# A minibinder for bacterial superoxide dismutase

Target, bacterial superoxide dismutase: MFELPDLPYGYNALEPYIDEATMKVHHDGHHATYVKNLNEVLEGHEEFLKMDVETLLKSLDKVPLEIQTKVKNNAGGHYHHSIFWTMMAPSGEGKPHGKLAETINQTFGGWEAFKEQFNHSALGVFGSGWTWLVLDSGKLVIVNTLNQDSPISRGEFPVLGLDLWEHAYYLKYQNKRADYIESWWKVVNWEEAEKRLEQASTK

Starting binder, 72 residues: QELTPEEREFLEEIAEKNALARYLHAEKKGESYKDVLENVEFYAEDEPVPRTKFIWDLALRIAKESEEYKKL

This is the structural model for those sequences.
């Protein structure tokens, strides 16, 4: 069965950048509902309930067609939020370091160029969705995904992700996505992003 | 919780974009109207927060009434 992971920090730990009220409803409401629905739709499908969620998302074509959309949406929601919490931290630096910084510089032409390209993609999320930095066939790529459709289902491994669903920012930022994005940069957990790049490179 | 006029306008815009985005995705991927409608319906039914449920209820109505969707 799938479980709602605890937040790695307190609900107010990302203040003033991501407000406590948002963290409570986002984790305890939205993420919890994805987990609950995923377990419910997979009742009687023990082979899928034993998978970790990343493996399940890579195996969507093996899920019975009549439940495949519900599995995709709830497993996507669960996976995305599970990694999102770990990709943020209370005292994050404003810039990457180590191998990730080197790869970003080589791929995008520097930190400022990368940030600008990522921000452009994030502001361009059409409706509710996510912007990701993924590793795809050995290259870092910026991609957007719709709703809870997952990059991992198409072989794109998330190194960093930004939730652009309205529930992620609306209570504090309303329609000001640009302000939310700038605040989010202040809480990026670059240590976790570095670990995820290493994981993707050895798989 | 009641929506202000500004909140409603923004959330209506997002609902229209979600419906359009799902249509464009389905058209590109060759998904059927039934599959796309089920996807939008899922988010409308499973949204746990009343304030954002408005987005998905409206997106679902747009999808059900769209002649372009029905051609998928």
């Amino acid at each position: 069965m799938f479980e709602l992971p605890d937040l790695p920090y307190g609900y107010n730990a990302l203040e003033p950048y991501i407000d406590e009220a948002t963290m409570k409803v986002h984790h305890d409401g939205h993420h919890a509902t994805y987990v609950k629905n995923l377990n419910e739709v997979l009742e009687g499908h023990e082979e899928f309930l034993k998978m970790d969620v990343e493996t399940l998302l890579k195996s969507l074509d093996k899920v019975p067609l009549e439940i495949q959309t519900k599995v995709k949406n709830n497993a996507g929601g669960h996976y995305h939020h599970s990694i999102f919490w770990t990709m943020m931290a209370p005292s994050g630096e404003g810039k990457p370091h180590g191998k990730l910084a080197e790869t970003i510089n080589q791929t995008f032409g520097g930190w400022e160029a990368f940030k600008e390209q990522f921000n452009h993609s994030a502001l361009g999320v059409f409706g509710s969705g996510w912007t990701w930095l993924v590793l795809d066939s050995g290259k870092l790529v910026i991609v957007n995904t719709l709703n809870q459709d997952s990059p991992i289902s198409r072989g794109e491994f998330p190194v960093l992700g930004l939730d652009l669903w309205e529930h992620a920012y609306y209570l504090k930022y309303q329609n000001k996505r640009a302000d939310y994005i700038e605040s989010w940069w202040k809480v990026v957990n670059w240590e976790e992003a570095e670990k995820r790049l290493e994981q993707a490179s050895t798989k | 919780q009641e929506l202000t006029p500004e909140e409603r306008e923004f959330l209506e815009e997002i609902a229209e974009k979600n419906a359009l985005a799902r249509y464009l995705h389905a058209e590109k991927k060759g998904e059927s109207y039934k599959d796309v409608l089920e996807n939008v319906e899922f988010y409308a039914e499973d949204e746990p927060v009343p304030r954002t449920k408005f987005i998905w209820d409206l997106a679902l109505r747009i999808a059900k009434e769209s002649e372009e969707y029905k051609k998928l």

The site spans helices and loops of the target. The helices present His30, Thr33, Asn37, Asn73, Glu166 and Tyr170, while the loops supply Phe126 to Ser128, Asn147 to Asp149, and Trp165. The binder meets this surface with three helices and a connecting loop.

All structures and outcomes here are computed predictions, and none has been confirmed by experiment. Each mutant is made from the running best, initially the starting binder, and compared with it. Mutations always refer to binder residues.

## Helices 1 and 3 along the target's loops and Glu166

What does Lys17→His do in helix 1?

Result: The mutant ranks lower. Lys17 lies against the target's Phe126, and with histidine the binder cannot be placed reliably. Lysine's long, flexible carbon chain may cover the aromatic ring better than a short, rigid imidazole can.

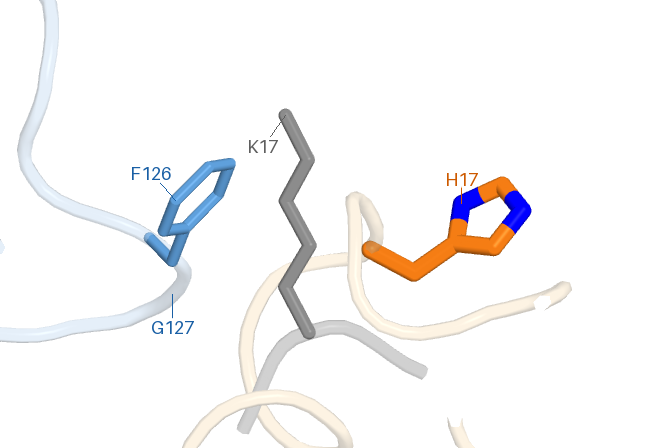
Lys17→His near target Phe126 and Gly127, with the old side chain gray, the new one orange and target residues blue. Throughout, dashed lines are the polar contacts of just the one model drawn; only those that persist from model to model count as bonds in the text.

How does reversing a charge with Arg22→Asp fare?

Result: Computed binding is about unchanged, and the mutation is not kept. Arg22, in helix 1, touches target Leu146 and forms a salt bridge with Asp149, but also sits near the target's like-charged Lys72. Aspartate exchanges these for a hydrogen bond to target Asn147, so gains and losses may cancel.

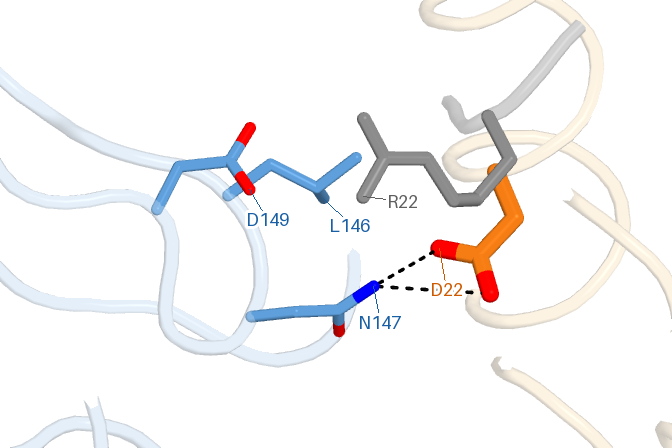
Arg22→Asp beside target Leu146, Asn147 and Asp149.

What follows from Ile55→Val in helix 3?

Result: This mutation is expected to hurt. Ile55 rests against the target's Glu166, while the valine mutant has no dependable predicted arrangement. Valine is just one carbon smaller, which suggests that isoleucine's reach matters.

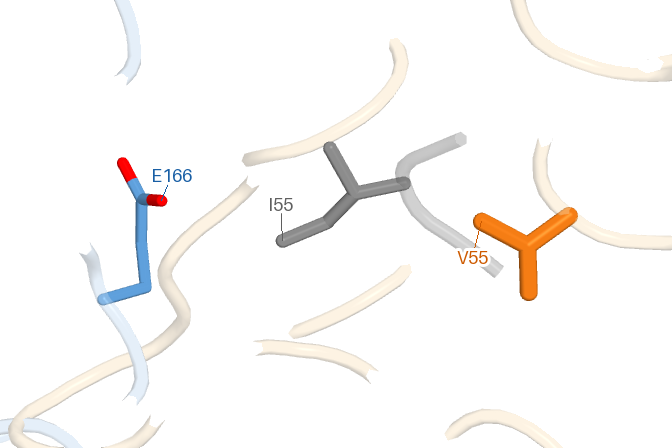
Ile55→Val laid onto the earlier design's pose, with target Glu166.

How does helix 1 respond to Asn18→Lys + Ala21→Leu?

Result: Computed binding goes down. Asn18 touches target Gly127 and hydrogen-bonds to both the backbone and side chain of Ser128, while the binder's Ala21 sits against target Phe126 and Leu146. The mutant's placement is uncertain. Lysine could disrupt the hydrogen bonds and leucine could crowd a close fit, but their effects cannot be separated.

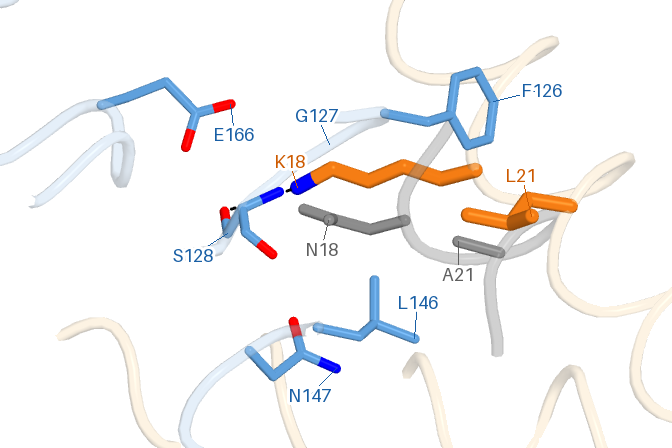
Asn18→Lys + Ala21→Leu among target Phe126, Gly127, Ser128 and Leu146.

What happens with Ile14→Pro + Asn39→Gln?

Result: The pair is computed to be unfavorable. Ile14 in helix 1 contacts target Gly127 and Glu166, and Asn39 in helix 2 touches target Thr69 and hydrogen-bonds to Asn73. No trustworthy complex emerges for the mutant. Proline may distort the helix, although glutamine's extra length could also misplace its amide.

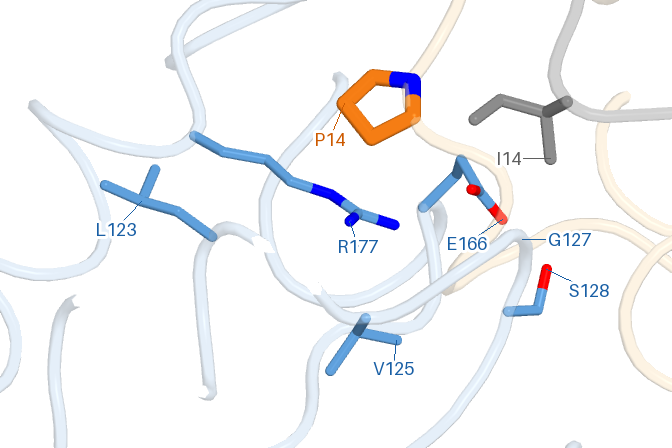
Ile14→Pro overlaid on the earlier design's pose, near target Gly127, Ser128 and Glu166.

What is the effect of Ile55→His?

Result: It ranks below the running best. Histidine puts a polar ring where isoleucine meets target Glu166, and the prediction no longer settles on a clear pose. Taken with valine, this suggests that the position depends on both the shape and the nonpolar character of isoleucine.

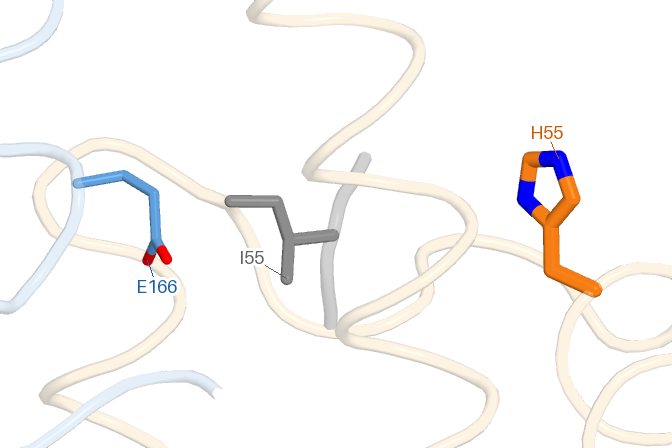
Ile55→His superimposed on the earlier design's pose, beside target Glu166.

Where does Phe10→Val + Ile55→Arg rank?

Result: This mutant ranks lower. Phe10 in helix 1 spreads across target Glu166, Tyr169, Tyr170 and Asn175, a surface that valine is probably too small to cover. Arginine could in principle pair with target Glu166, but there is no reliable structure to support that. Either mutation may be responsible.

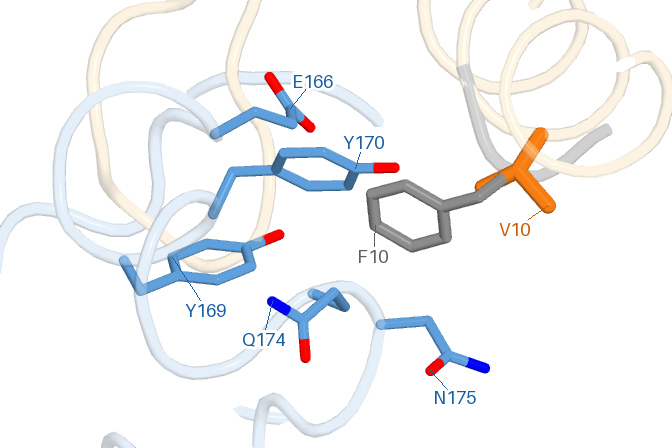
Phe10→Val laid onto the earlier design's pose, with target Glu166, Tyr169, Tyr170, Gln174 and Asn175.

What does Asn18→Pro do?

Result: The change is computed to be unfavorable. Proline cannot reproduce asparagine's hydrogen bonds to target Ser128, and it lacks the backbone NH that a helix uses to hold its shape. Both are plausible causes, though the mutant's position on the target is unresolved.

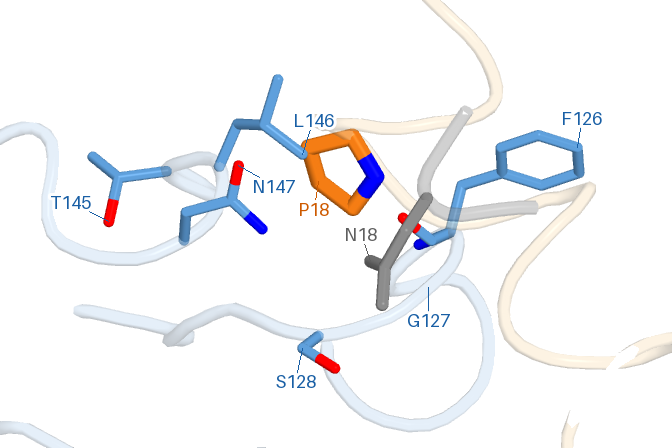
Asn18→Pro overlaid on the earlier design's pose, near target Phe126, Gly127, Ser128 and Asn147.

## The target's His30 to Asn37 helix and Asn147 loop

What comes of Asp46→Asn at the end of helix 2?

Result: Computed binding goes up sharply, and this mutant becomes the running best. Both side chains hydrogen-bond to target Asn37, but asparagine also lies against Thr33. Nearby, the binder's Glu47 gains contact with target His30 as its Val49 loses it, and other contacts shift along helix 1. Since the two side chains are almost the same size, a reasonable inference is that this spot prefers an uncharged residue.

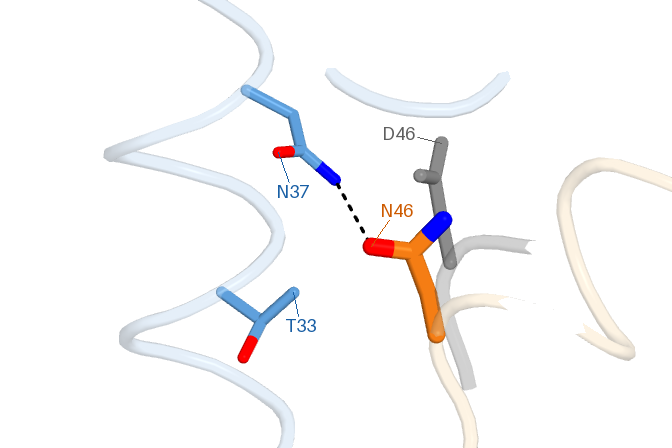
Asp46→Asn beside target Thr33 and Asn37.

How does Arg22→Asn + Thr52→Phe compare?

Result: The mutant ranks far higher, so both mutations join Asn46 in the running best. In helix 3, Thr52 touches only target Glu166, whereas phenylalanine also reaches His30, His167, Tyr170 and Leu171. Its ring appears to fill a largely aromatic recess.

In the preceding design, Arg22 hydrogen-bonds to target Asn147. Asparagine keeps that bond, giving up both the salt bridge to target Asp149 and the like-charge approach to Lys72. This comparison alone cannot divide the credit between the mutations.

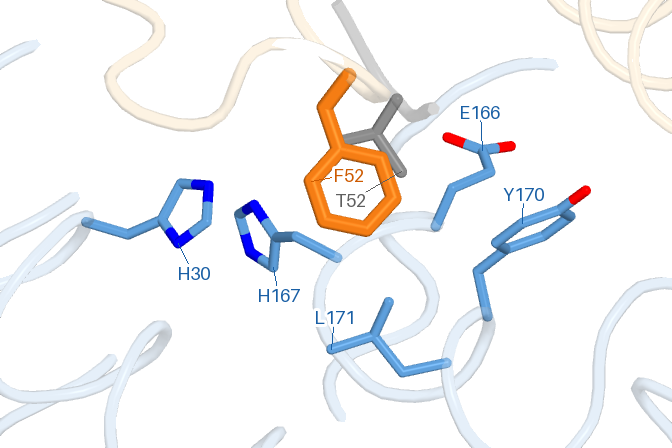
Thr52→Phe among target His30, Glu166, His167, Tyr170 and Leu171.

What does Asn46→Pro + Val49→His do where helix 2 runs into the loop?

Result: Together they are expected to hurt. Proline touches target Thr33 but loses the hydrogen bond to Asn37, and binder residue 49 moves from target His30 to Val25. Farther away, the binder's His25 loses its hydrogen bond to target Asp149, and binder Glu7 and Glu38 lose contacts too. Either mutation might alter the turn and so change how the binder sits.

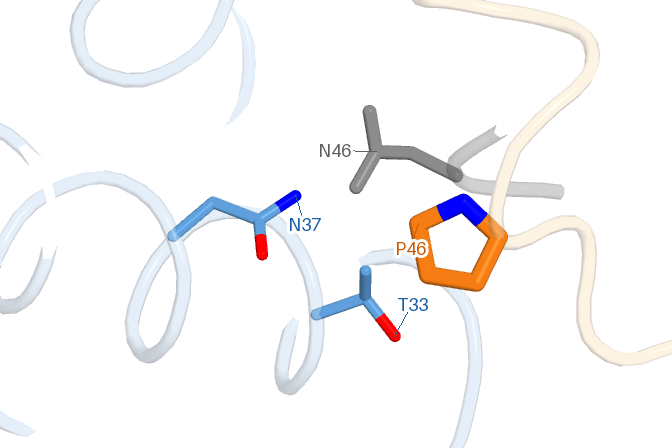
Asn46→Pro with target Thr33 and Asn37.

How does Asn22→Ser + Asn46→Tyr fare?

Result: Computed binding goes down steeply. Serine only grazes target Leu146 and Asn147, without asparagine's hydrogen bond. Tyrosine lies against target Thr33 and Asn37, also giving up a hydrogen bond, and the binder's Glu7 loses its bond to target Tyr170. Serine may be too short, tyrosine too bulky, or both.

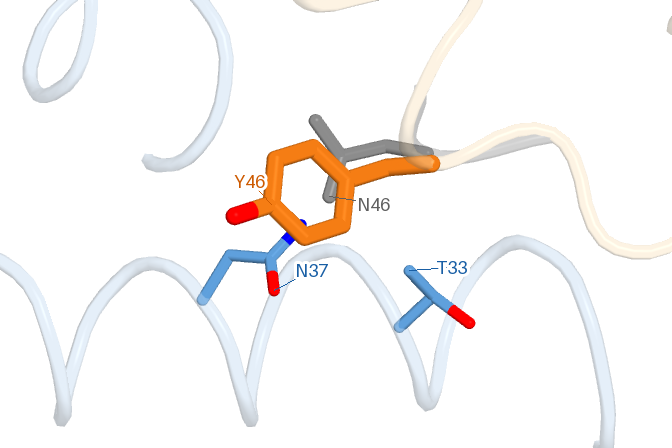
Asn46→Tyr next to target Thr33 and Asn37.

What happens when Phe52→Thr restores the starting residue?

Result: The reversion ranks lower, so Phe52 stays. Threonine contacts target Glu166 and His167 but falls short of His30, Tyr170 and Leu171. This isolates position 52 and shows that phenylalanine contributes to the predicted binding, probably by burying more surface. It does not establish how much Asn22 adds.

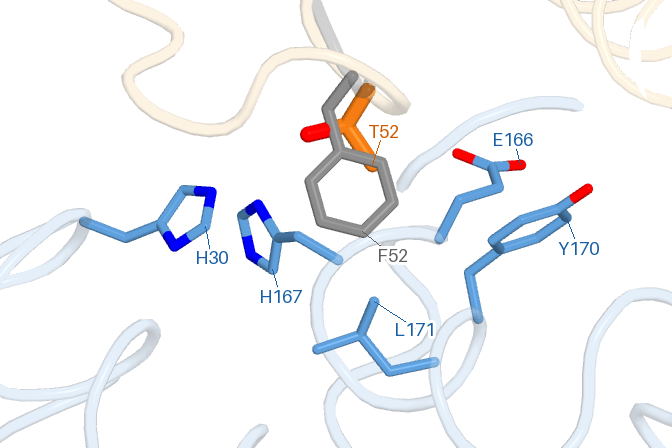
Phe52→Thr among target His30, Glu166, His167, Tyr170 and Leu171.

What is the effect of Asn22→Glu?

Result: It is computed to be strongly unfavorable. Glutamate still hydrogen-bonds to target Asn147, and the binder's Lys17 even gains contact with target Gly127, so the contacts do not explain the drop. Repulsion from target Asp149 is possible. Aspartate ranks level with arginine in the starting design, however, so glutamate's length may matter as well as its charge.

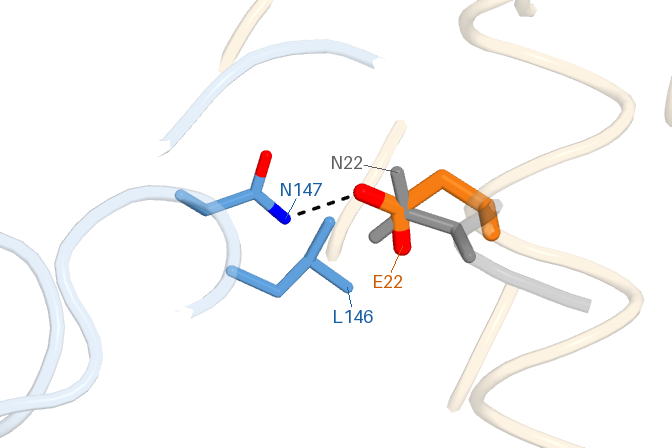
Asn22→Glu beside target Leu146 and Asn147.

What does Asn46→Ala do?

Result: The mutant ranks higher and becomes the running best. Alanine gives up the hydrogen bond to target Asn37 and only brushes that residue and Thr33, while the binder's Phe42 gains contact with target Lys70. The hydrogen bond therefore seems dispensable. A small, neutral, helix-forming residue may let helix 2 sit more comfortably, a reading that also fits the aspartate, proline and tyrosine variants.

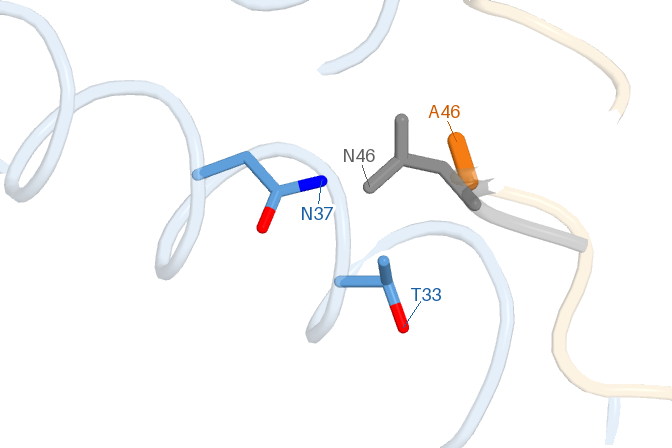
Asn46→Ala near target Thr33 and Asn37.

## The whole interface

The best design overall: QELTPEEREFLEEIAEKNALANYLHAEKKGESYKDVLENVEFYAEAEPVPRFKFIWDLALRIAKESEEYKKL

It carries Arg22→Asn + Asp46→Ala + Thr52→Phe and ranks far higher than the starting binder, with a confidently predicted interface.

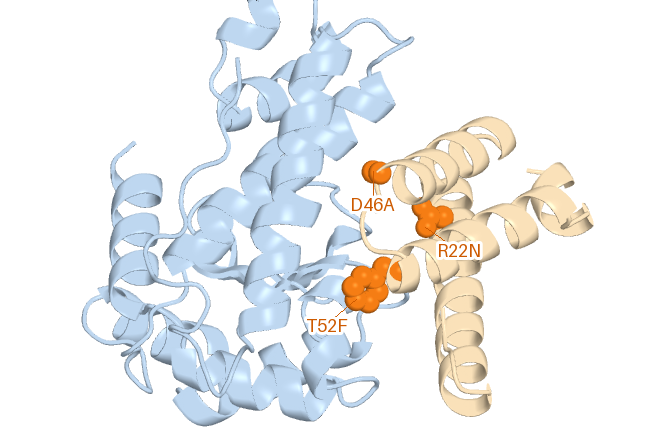
The final complex, with the target pale blue, the binder pale orange and the changed side chains Asn22, Ala46 and Phe52 as orange spheres.

## What this target wants from a binder

The predictions favor aromatic and aliphatic side chains around the target's Glu166 and Tyr170. On the binder, Phe52 and Ile55 have direct support from single mutations, while Phe10 and Ile14 are tested only in pairs. Binder Phe42, Tyr43 and Trp56 cover the region around target Asn73 and Trp165, although no mutant probes them.

Along the target's loops, the predictions favor the binder's long Lys17 against target Phe126, and neutral amides at binder positions 18 and 22 to hydrogen-bond with target Ser128 and Asn147. Opposite target Thr33 and Asn37, position 46 ranks highest when small and uncharged.

They disfavor histidine at binder position 17, proline at 18, glutamate at 22, aspartate at 46, threonine at 52, and valine or histidine at 55. Proline at 14 or 46 and bulky residues at 21 or 46 also call for caution, though that evidence comes only from paired mutations.